# Mutating a minibinder against a VOC domain-containing protein

A leucine near the end of a helix offers a hydrophobic foothold on a surface otherwise rich in charged side chains. It belongs to our target, a VOC domain-containing protein from Actinomycetota, and lies in a site formed by two helices and a short stretch of strand.

The target sequence, which may be one domain of the protein: MTEQSVQTPIATFDLTVLDTAEPRKLAEFYCAVLGWRIEDASDDWITIRGSGGAGLAFQLAPDHVPPTWPDREVPQQSHLDLNVPNLDVGEQRVVALGARPTGIPGGDSTFRVFLDPSGHPFCLCLNAG

The starting design, a 70-residue minibinder: DYDYIIAEIDDAQEIADDYLYAQATLYDENGDIYDENNAYFLYIVEEDGHRYLKLYKAGSDEIIFDVRID

The two are predicted to dock like this:
Amino acid sequence: MTEQSVQTPIATFDLTVLDTAEPRKLAEFYCAVLGWRIEDASDDWITIRGSGGAGLAFQLAPDHVPPTWPDREVPQQSHLDLNVPNLDVGEQRVVALGARPTGIPGGDSTFRVFLDPSGHPFCLCLNAG
Amino acid sequence: DYDYIIAEIDDAQEIADDYLYAQATLYDENGDIYDENNAYFLYIVEEDGHRYLKLYKAGSDEIIFDVRID
């Protein structure tokens, strides 16, 4: 019989925040992509959340400068990875919502990189099935 | 006195109270396709003390329908 020691965590995860000049536009995008709902909204902050408790928030940053990835003039530091059952369908749907394809990495890859409406890179990743 | 839009909805999702995302084809009042198989947001908002019903084309600032309802 295996014993495991578990310490009380210092914190619990709540959500990840993205800076954007247009919080409502970005919240709409991710709600549609993820099937999530707006939880809280104000002029400078919007939280969205899924039924499983995962969250994103969008903080007003009027001076937000998007990453230039894959160029390094304004480097990316973090990004979202999102699962899809089909890359071609996923691409068509996020583009209809305002995402822009980067064409990267191309070929037979199991993921594709996009820019959200505020210019944040994110990946659609093919489900393992 | 606004002209109307008919929506044929393929998929819809409530993202907040009075706030919808929809995949749809829109027809004008003559039954002609106004916009085909696109993503839209529909919501009710209070502005300057009045309530408005708004329909937006996703991915743009194109307002399709914006009418006071009170």
């Amino acid at each position: 019989m295996t014993e495991q020691s578990v310490q009380t965590p210092i914190a619990t995860f709540d959500l990840t925040v993205l800076d954007t000049a247009e919080p409502r536009k970005l919240a709409e995008f991710y709600c549609a992509v993820l099937g999530w709902r707006i939880e809280d909204a104000s002029d400078d902050w919007i939280t969205i959340r899924g039924s499983g408790g995962a969250g994103l928030a969008f903080q007003l940053a009027p001076d937000h400068v998007p990453p230039t990835w894959p160029d390094r003039e304004v480097p990316q530091q973090s990004h979202l990875d999102l699962n899809v059952p089909n890359l071609d369908v996923g691409e068509q749907r996020v583009v209809a919502l305002g995402a822009r394809p980067t064409g990267i990495p191309g070929g037979d890859s199991t993921f594709r990189v996009f820019l959200d409406p505020s210019g944040h890179p994110f990946c659609l990743c093919l489900n393992a099935g | 006195d606004y002209d109307y839009i008919i929506a044929e909805i393929d998929d819809a999702q409530e993202i907040a109270d009075d706030y919808l995302y929809a995949q749809a084809t829109l027809y004008d009042e003559n039954g002609d396709i106004y916009d085909e198989n696109n993503a839209y947001f529909l919501y009710i908002v209070e502005e300057d003390g009045h309530r408005y019903l708004k329909l937006y084309k996703a991915g743009s600032d194109e307002i399709i329908f914006d009418v006071r309802i009170d």

Every structure and outcome here is computed, with changes in binding judged by prediction rather than by experiment.

In the starting model, the binder's first strand runs beside the target's strand, while its second and third strands face the helices and that leucine, target L97. Each round mutates the best design so far, called the reference, and is compared with it. Mutations are always in the binder.

## Round 1: Q23→F

With Q23→F, the design ranks far worse than the start. Q23, on strand 2, has no stable contact with the target, yet with phenylalanine there the binder cannot be placed reliably. The contacts do not explain the drop.

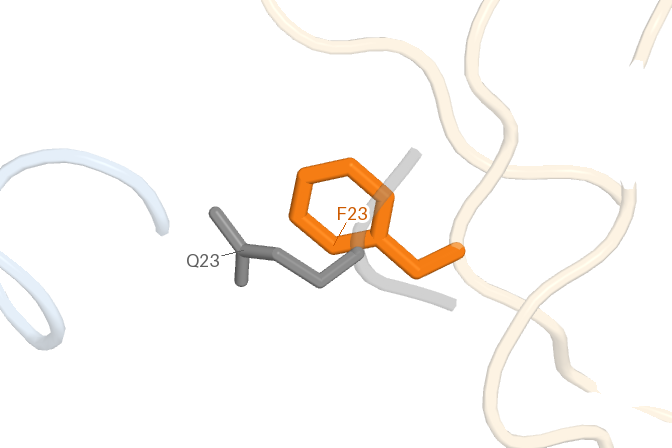
Q23→F overlaid on the reference pose, with the old side chain gray and the new one orange; target residues, blue in close-ups, are too distant to appear here. These views use one predicted model apiece and draw its polar contacts as dashes; a bond that most other predictions lack is treated as absent in the text.

## Round 2: D10→E

D10→E gives a poorer predicted binder. On strand 1, D10 makes no lasting target contact, while the longer glutamate just grazes target R37 and the binder adopts a different pose. Even a mutation that preserves charge can alter the modelled docking, though so faint a contact does not tell us why.

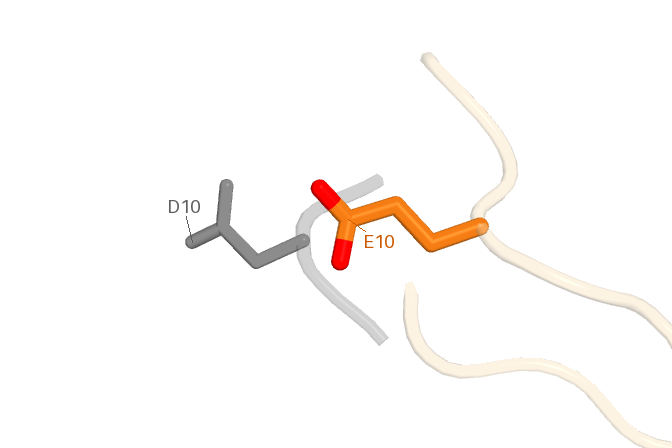
D10→E, with the old binder overlaid on the new pose and no target residue near enough to draw.

## Round 3: E14→M and I15→W

Together, E14→M and I15→W rank worse. On strand 1, E14 forms a salt bridge with target R37, and I15 rests against target C31 while pairing its backbone with target I38. The variant has no dependable pose. Methionine gives up the charge and tryptophan may crowd the paired strands, so either could be responsible.

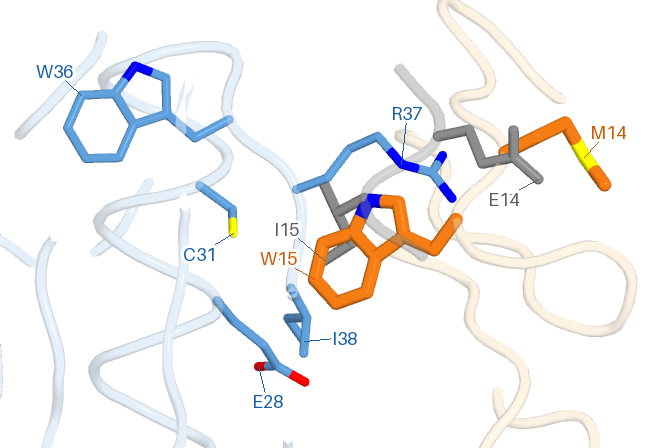
E14→M and I15→W overlaid on the reference pose, beside target E28, C31, W36, R37 and I38.

## Round 4: E14→Q, Y21→L and Y43→I

The combination of E14→Q, Y21→L and Y43→I ranks far worse, and its placement is uncertain. Glutamine cannot keep the salt bridge to target R37. Leucine may cover target A32 and L97 less well than the ring of Y21 on strand 2. Y43, on strand 3, only brushes target R24, but its replacement could also contribute.

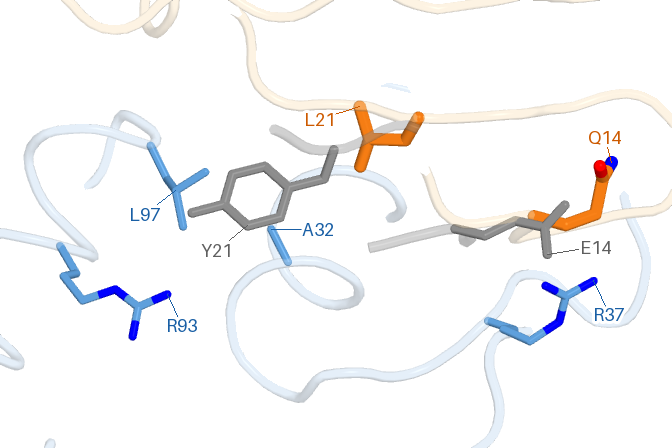
Y21→L and E14→Q superimposed on the reference pose, with target A32, R37, R93 and L97.

## Round 5: Q13→F, Y19→E and Q23→F

A far poorer predicted binder results from Q13→F, Y19→E and Q23→F. In the reference, Q13 on strand 1 hydrogen-bonds to the backbone of target C31 and W36, which a phenylalanine side chain cannot do. Y19 on strand 2 hydrogen-bonds to target R24 and E28, and a glutamate there might repel E28. No clear pose emerges, and since Q23→F is damaging alone, we cannot apportion the loss.

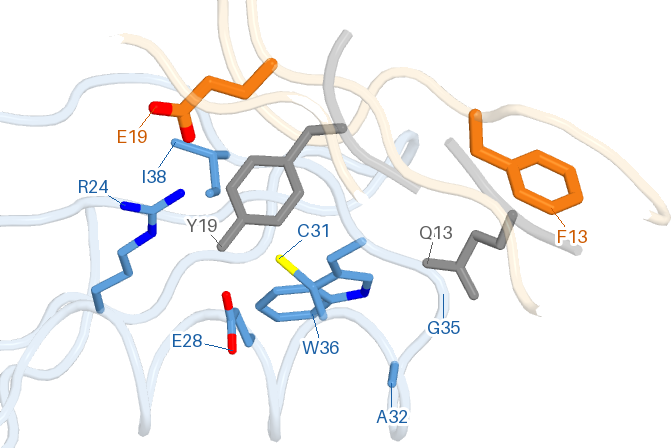
Q13→F and Y19→E on the reference pose, near target R24, E28, C31, W36 and I38.

## Round 6: Q13→R, Y43→F and A58→I

Q13→R, Y43→F and A58→I leave the design ranking far worse, with no trustworthy docking. Arginine may not reproduce the hydrogen bonds from Q13 to the target backbone. A58 sits in a loop against target L97, where isoleucine could be too bulky. Y43→F removes a hydroxyl at the fringe of the interface. None of these effects is isolated.

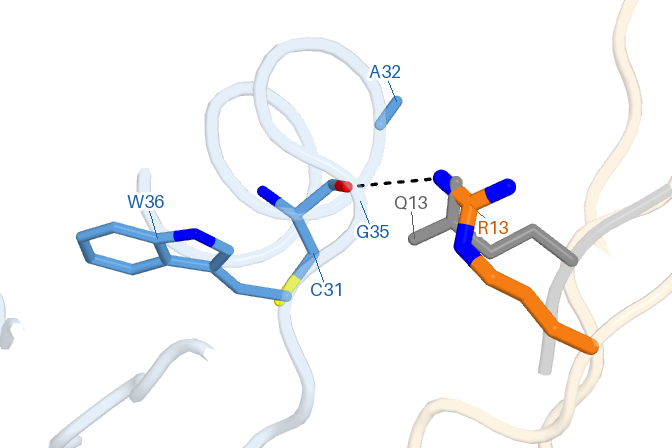
Q13→R beside target C31, A32, G35 and W36.

## Round 7: G59→S

On its own, G59→S ranks far worse. Loop residue G59 lightly touches target L97 and G98, and the serine variant has no reliable placement. Perhaps a hydroxyl is poorly accommodated beside the leucine, or serine changes the shape of the loop.

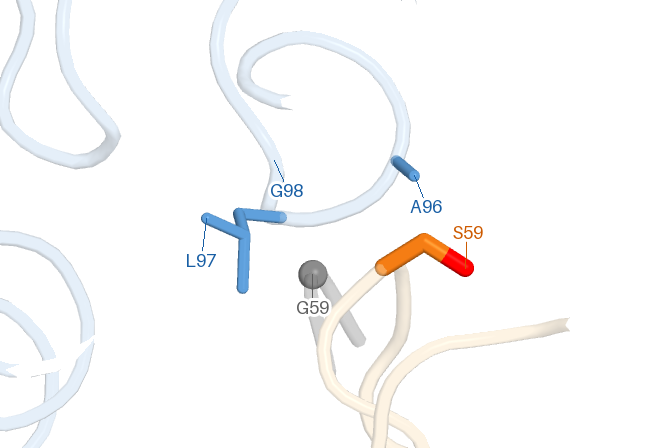
G59→S overlaid on the reference pose, next to target A96, L97 and G98.

## Round 8: F41→K and Y43→E

The pair F41→K and Y43→E makes a far poorer predicted binder. Both positions are on strand 3, where F41 lies against target E28 and Y43 skims target R24. Although the new charges look complementary to those neighbours, the prediction finds no convincing pose. Losing the aromatic rings may cost more packing than the charges can repay.

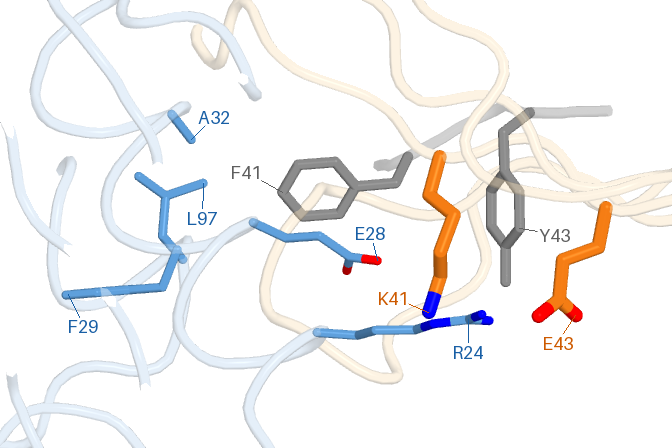
F41→K and Y43→E with target R24, E28, F29, A32 and L97.

## Round 9: Y56→R

Y56→R ranks better than the start and becomes the reference. The tyrosine, on strand 4, has no consistent target contact, whereas arginine forms a salt bridge with target E28. Its length and positive charge plausibly let it reach a partner that tyrosine leaves unused.

The interface also adjusts elsewhere. Binder A16 now meets target I38, Q23 hydrogen-bonds to target R93, and F41 reaches target L97, while Y19 loses its packing against target E28 and I38.

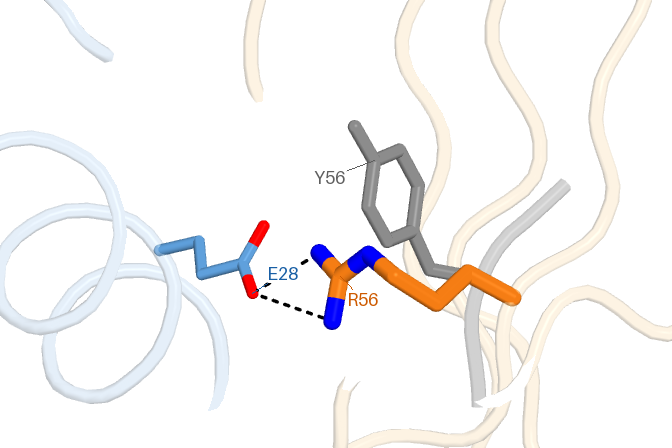
Y56→R and target E28.

## Round 10: Q13→Y

Against this reference, Q13→Y ranks worse. Glutamine hydrogen-bonds to the backbone of target C31 and W36 and lies against G35. Tyrosine bonds to the backbone of target C31, A32 and G35 and extends the packing to A32. Locally that looks reasonable, but binder A39 loses contact with target A96, and F41 with target L97. The larger ring may nudge strand 3 away from that helix.

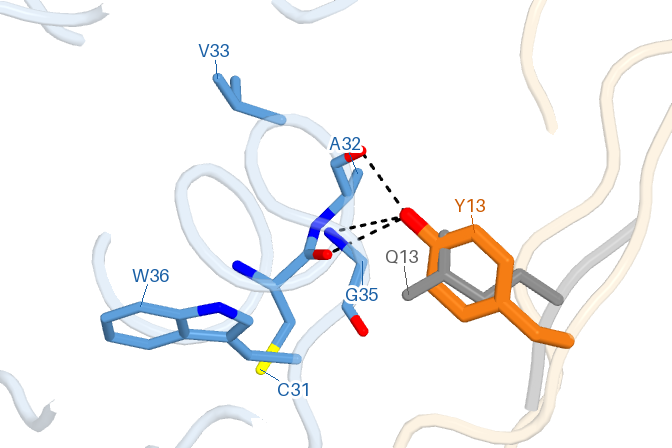
Q13→Y among target C31, A32, V33, G35 and W36.

## Round 11: Q13→Y and G59→A

Combining Q13→Y with G59→A yields a better predicted binder, and both mutations are carried forward. Y13 lies against target A32 and G35 and hydrogen-bonds to their backbone. A59 extends the loop's light contact with target L97 and G98 to V95 and A96. Binder Y19 regains its packing against target E28, and Q23 settles against target R93.

This variant differs from that of round 10 only by G59→A, so alanine makes the difference when Y13 is present. A small methyl group may suit this spot better than serine's polar side chain, although serine was tried in a different background.

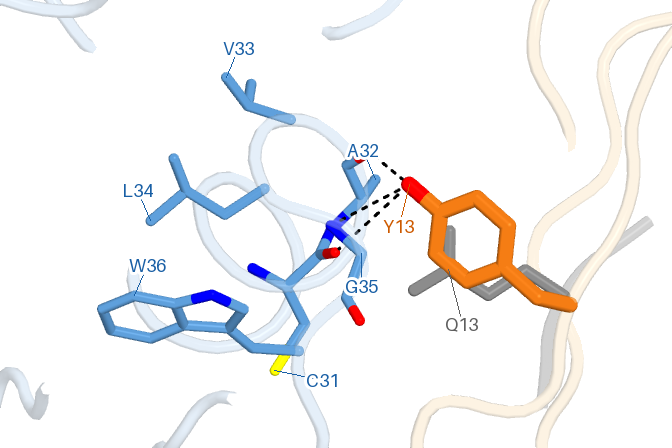
Q13→Y in the double mutant, with target C31, A32, V33, L34, G35 and W36.

## Round 12: R56→H

The design ranks far worse after R56→H. The salt bridge to target E28 gives way to a glancing contact, as expected for a shorter and mostly uncharged side chain. Target R93 also loses a hydrogen bond from binder Y21 and packing from Q23. Together with round 9, this suggests that position 56 needs reach and positive charge.

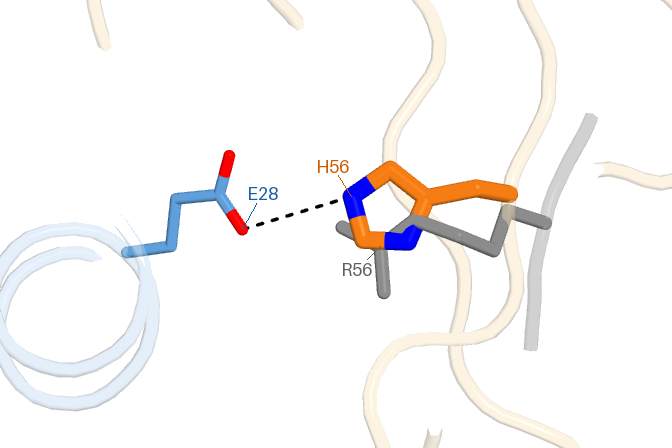
R56→H and target E28.

## Round 13: Q23→F and E46→K

Q23→F with E46→K is a far poorer predicted binder, with no well-defined pose. Q23 now both touches and hydrogen-bonds to target R93, and phenylalanine would forfeit that bond. E46, on strand 3, has no regular target contact, so any effect of reversing its charge is probably indirect.

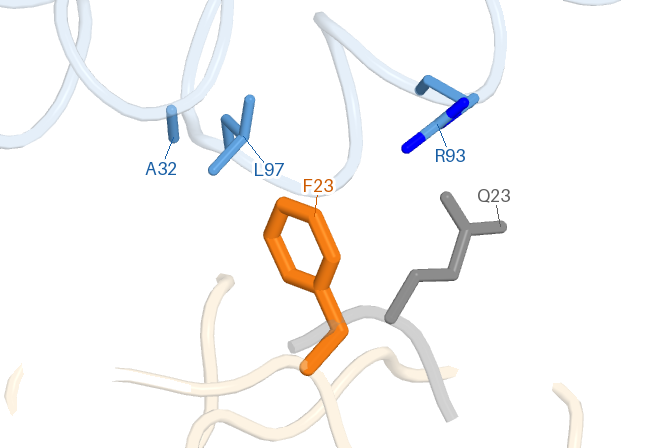
Q23→F superimposed on the reference pose, near target A32, R93 and L97.

## Round 14: D1→S, Y19→L and A22→L

With D1→S, Y19→L and A22→L, the design ranks about the same, and the reference stays as it is. L19 keeps tyrosine's packing against target E28 but lacks its hydrogen bond, which suggests that the bond is dispensable here. Position 1 at the chain's start and position 22 on strand 2 have no persistent target contact before or after.

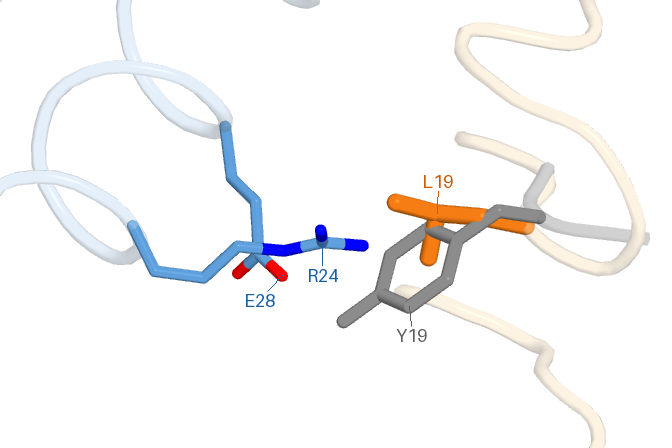
Y19→L beside target R24 and E28.

## Round 15: A39→L and R56→N

Introducing A39→L and R56→N makes the design rank far worse, and its docking is unresolved. A39, on strand 3, fits against target A96 and L97, where leucine may lack room. Asparagine cannot maintain the salt bridge to target E28. Given round 12, that loss might suffice, so this round says little about leucine alone.

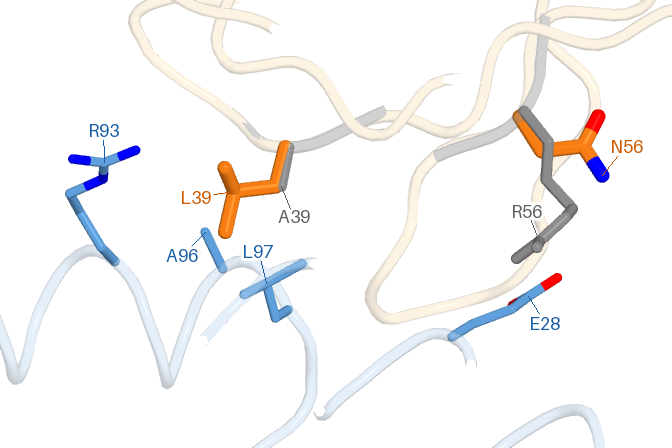
A39→L and R56→N on the reference pose, with target E28, R93, A96 and L97.

## Round 16: Y19→L, Q23→F and R51→K

The combination of Y19→L, Q23→F and R51→K ranks better, and all three enter the reference. F23 trades glutamine's hydrogen bond to target R93 for broader packing across Q92, R93 and A96. An aromatic ring can lie along the carbon portions of such side chains. L19 still touches target E28, and position 51 on strand 4 has no stable target contact with either side chain.

Every earlier variant containing Q23→F ranks far worse, so its effect appears to depend on the surrounding sequence. The contacts do not reveal what makes it acceptable here, and no single mutation can take the credit.

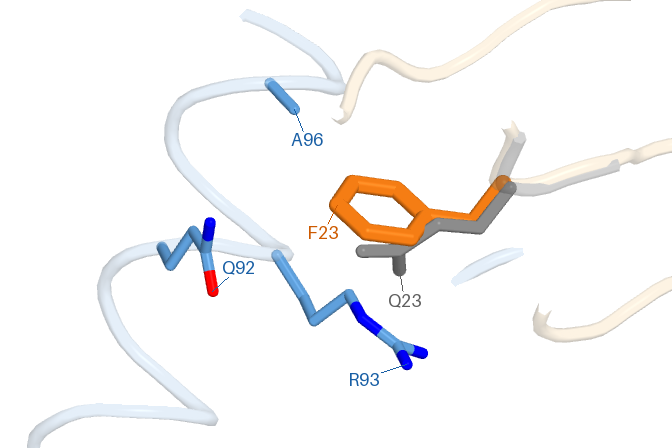
Q23→F with target Q92, R93 and A96.

## Round 17: D10→Y and N38→W

A poorer predicted binder comes from D10→Y and N38→W. Position 10 remains without a steady partner. On strand 3, N38 grazes target A96, and the much larger tryptophan manages only faint contact with Q92 and A96. Meanwhile binder F23 loses its packing against target A96, so the tryptophan may be disturbing it.

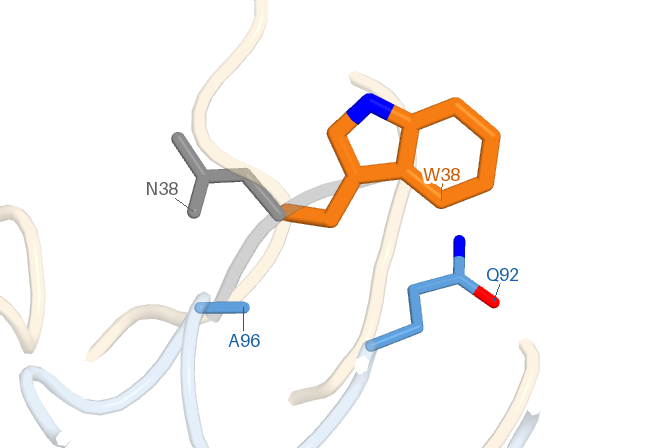
N38→W near target Q92 and A96.

## Round 18: A39→E, A58→I and A59→I

A39→E, A58→I and A59→I together rank far worse. These alanines all face the helix end around target L97, with A39 and A58 in firm contact and A59 only just touching. The variant cannot be docked with confidence. A charge against this nonpolar patch and added bulk in the loop are both plausible causes.

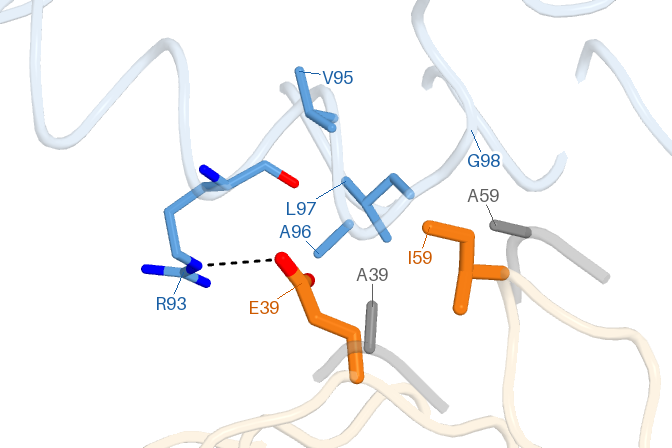
A39→E and A59→I overlaid on the reference pose, with target R93, V95, A96, L97 and G98.

## Round 19: D17→E, F23→L and A59→L

After D17→E, F23→L and A59→L, the design is a far poorer predicted binder and has no credible pose. Loop residue D17 forms a salt bridge with target R37, whose geometry a longer acid might upset. Leucine at 23 may cover target Q92, R93 and A96 less well than the ring, and leucine at 59 may crowd the helix end. Their separate effects are unknown.

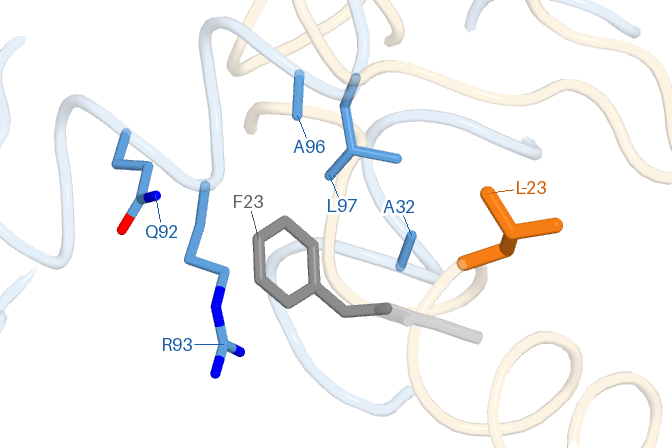
F23→L on the reference pose, beside target A32, Q92, R93, A96 and L97.

## The resulting design

The best design overall is that of round 16, carrying Q13→Y, Y19→L, Q23→F, R51→K, Y56→R and G59→A. It ranks far better than the start, and its interface is predicted with confidence.

Its sequence: DYDYIIAEIDDAYEIADDLLYAFATLYDENGDIYDENNAYFLYIVEEDGHKYLKLRKAASDEIIFDVRID

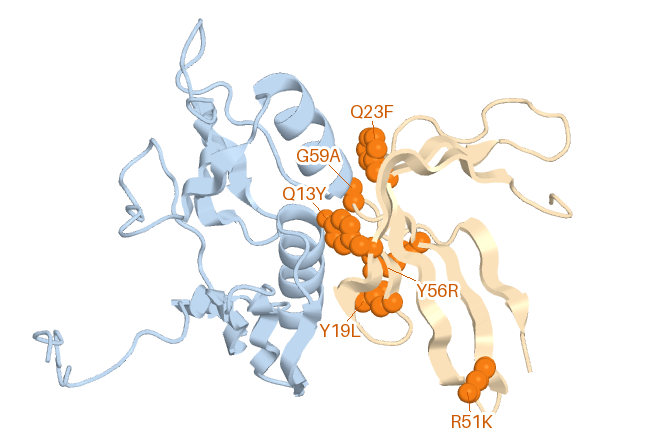
The whole final complex, with the target pale blue, the binder pale orange and the side chains that differ from the start as orange spheres.

## What this target wants from a binder

The predictions favor a long, positive side chain at binder position 56, opposite target E28. This is the best-isolated lesson, since arginine outranks both tyrosine and histidine. Acidic binder residues answer the target's positive charges in the final model: D11 pairs with R93, E14 and D17 with R37, and D61 with K25, although none is tested alone.

Along the target's strand, the favored design keeps binder I15 paired with the backbone of target I38, with A16 packed alongside. Over the helices it places aromatic or nonpolar side chains: L19 and F41 against target E28, Y21 against target A32 and L97, and F23 against target Q92, R93 and A96. Some choices are conditional. Y13, which hydrogen-bonds to the target backbone, is favored only together with A59, and F23 only in the final combination.

Around target L97, the predictions favor small nonpolar residues, with alanine at binder positions 39, 58 and 59. They argue against serine at 59 and, on the less direct evidence of combined mutations, against bulk or charge on this patch, removing the acid at 14, or exchanging the aromatic residues at 41 and 43 for charged ones.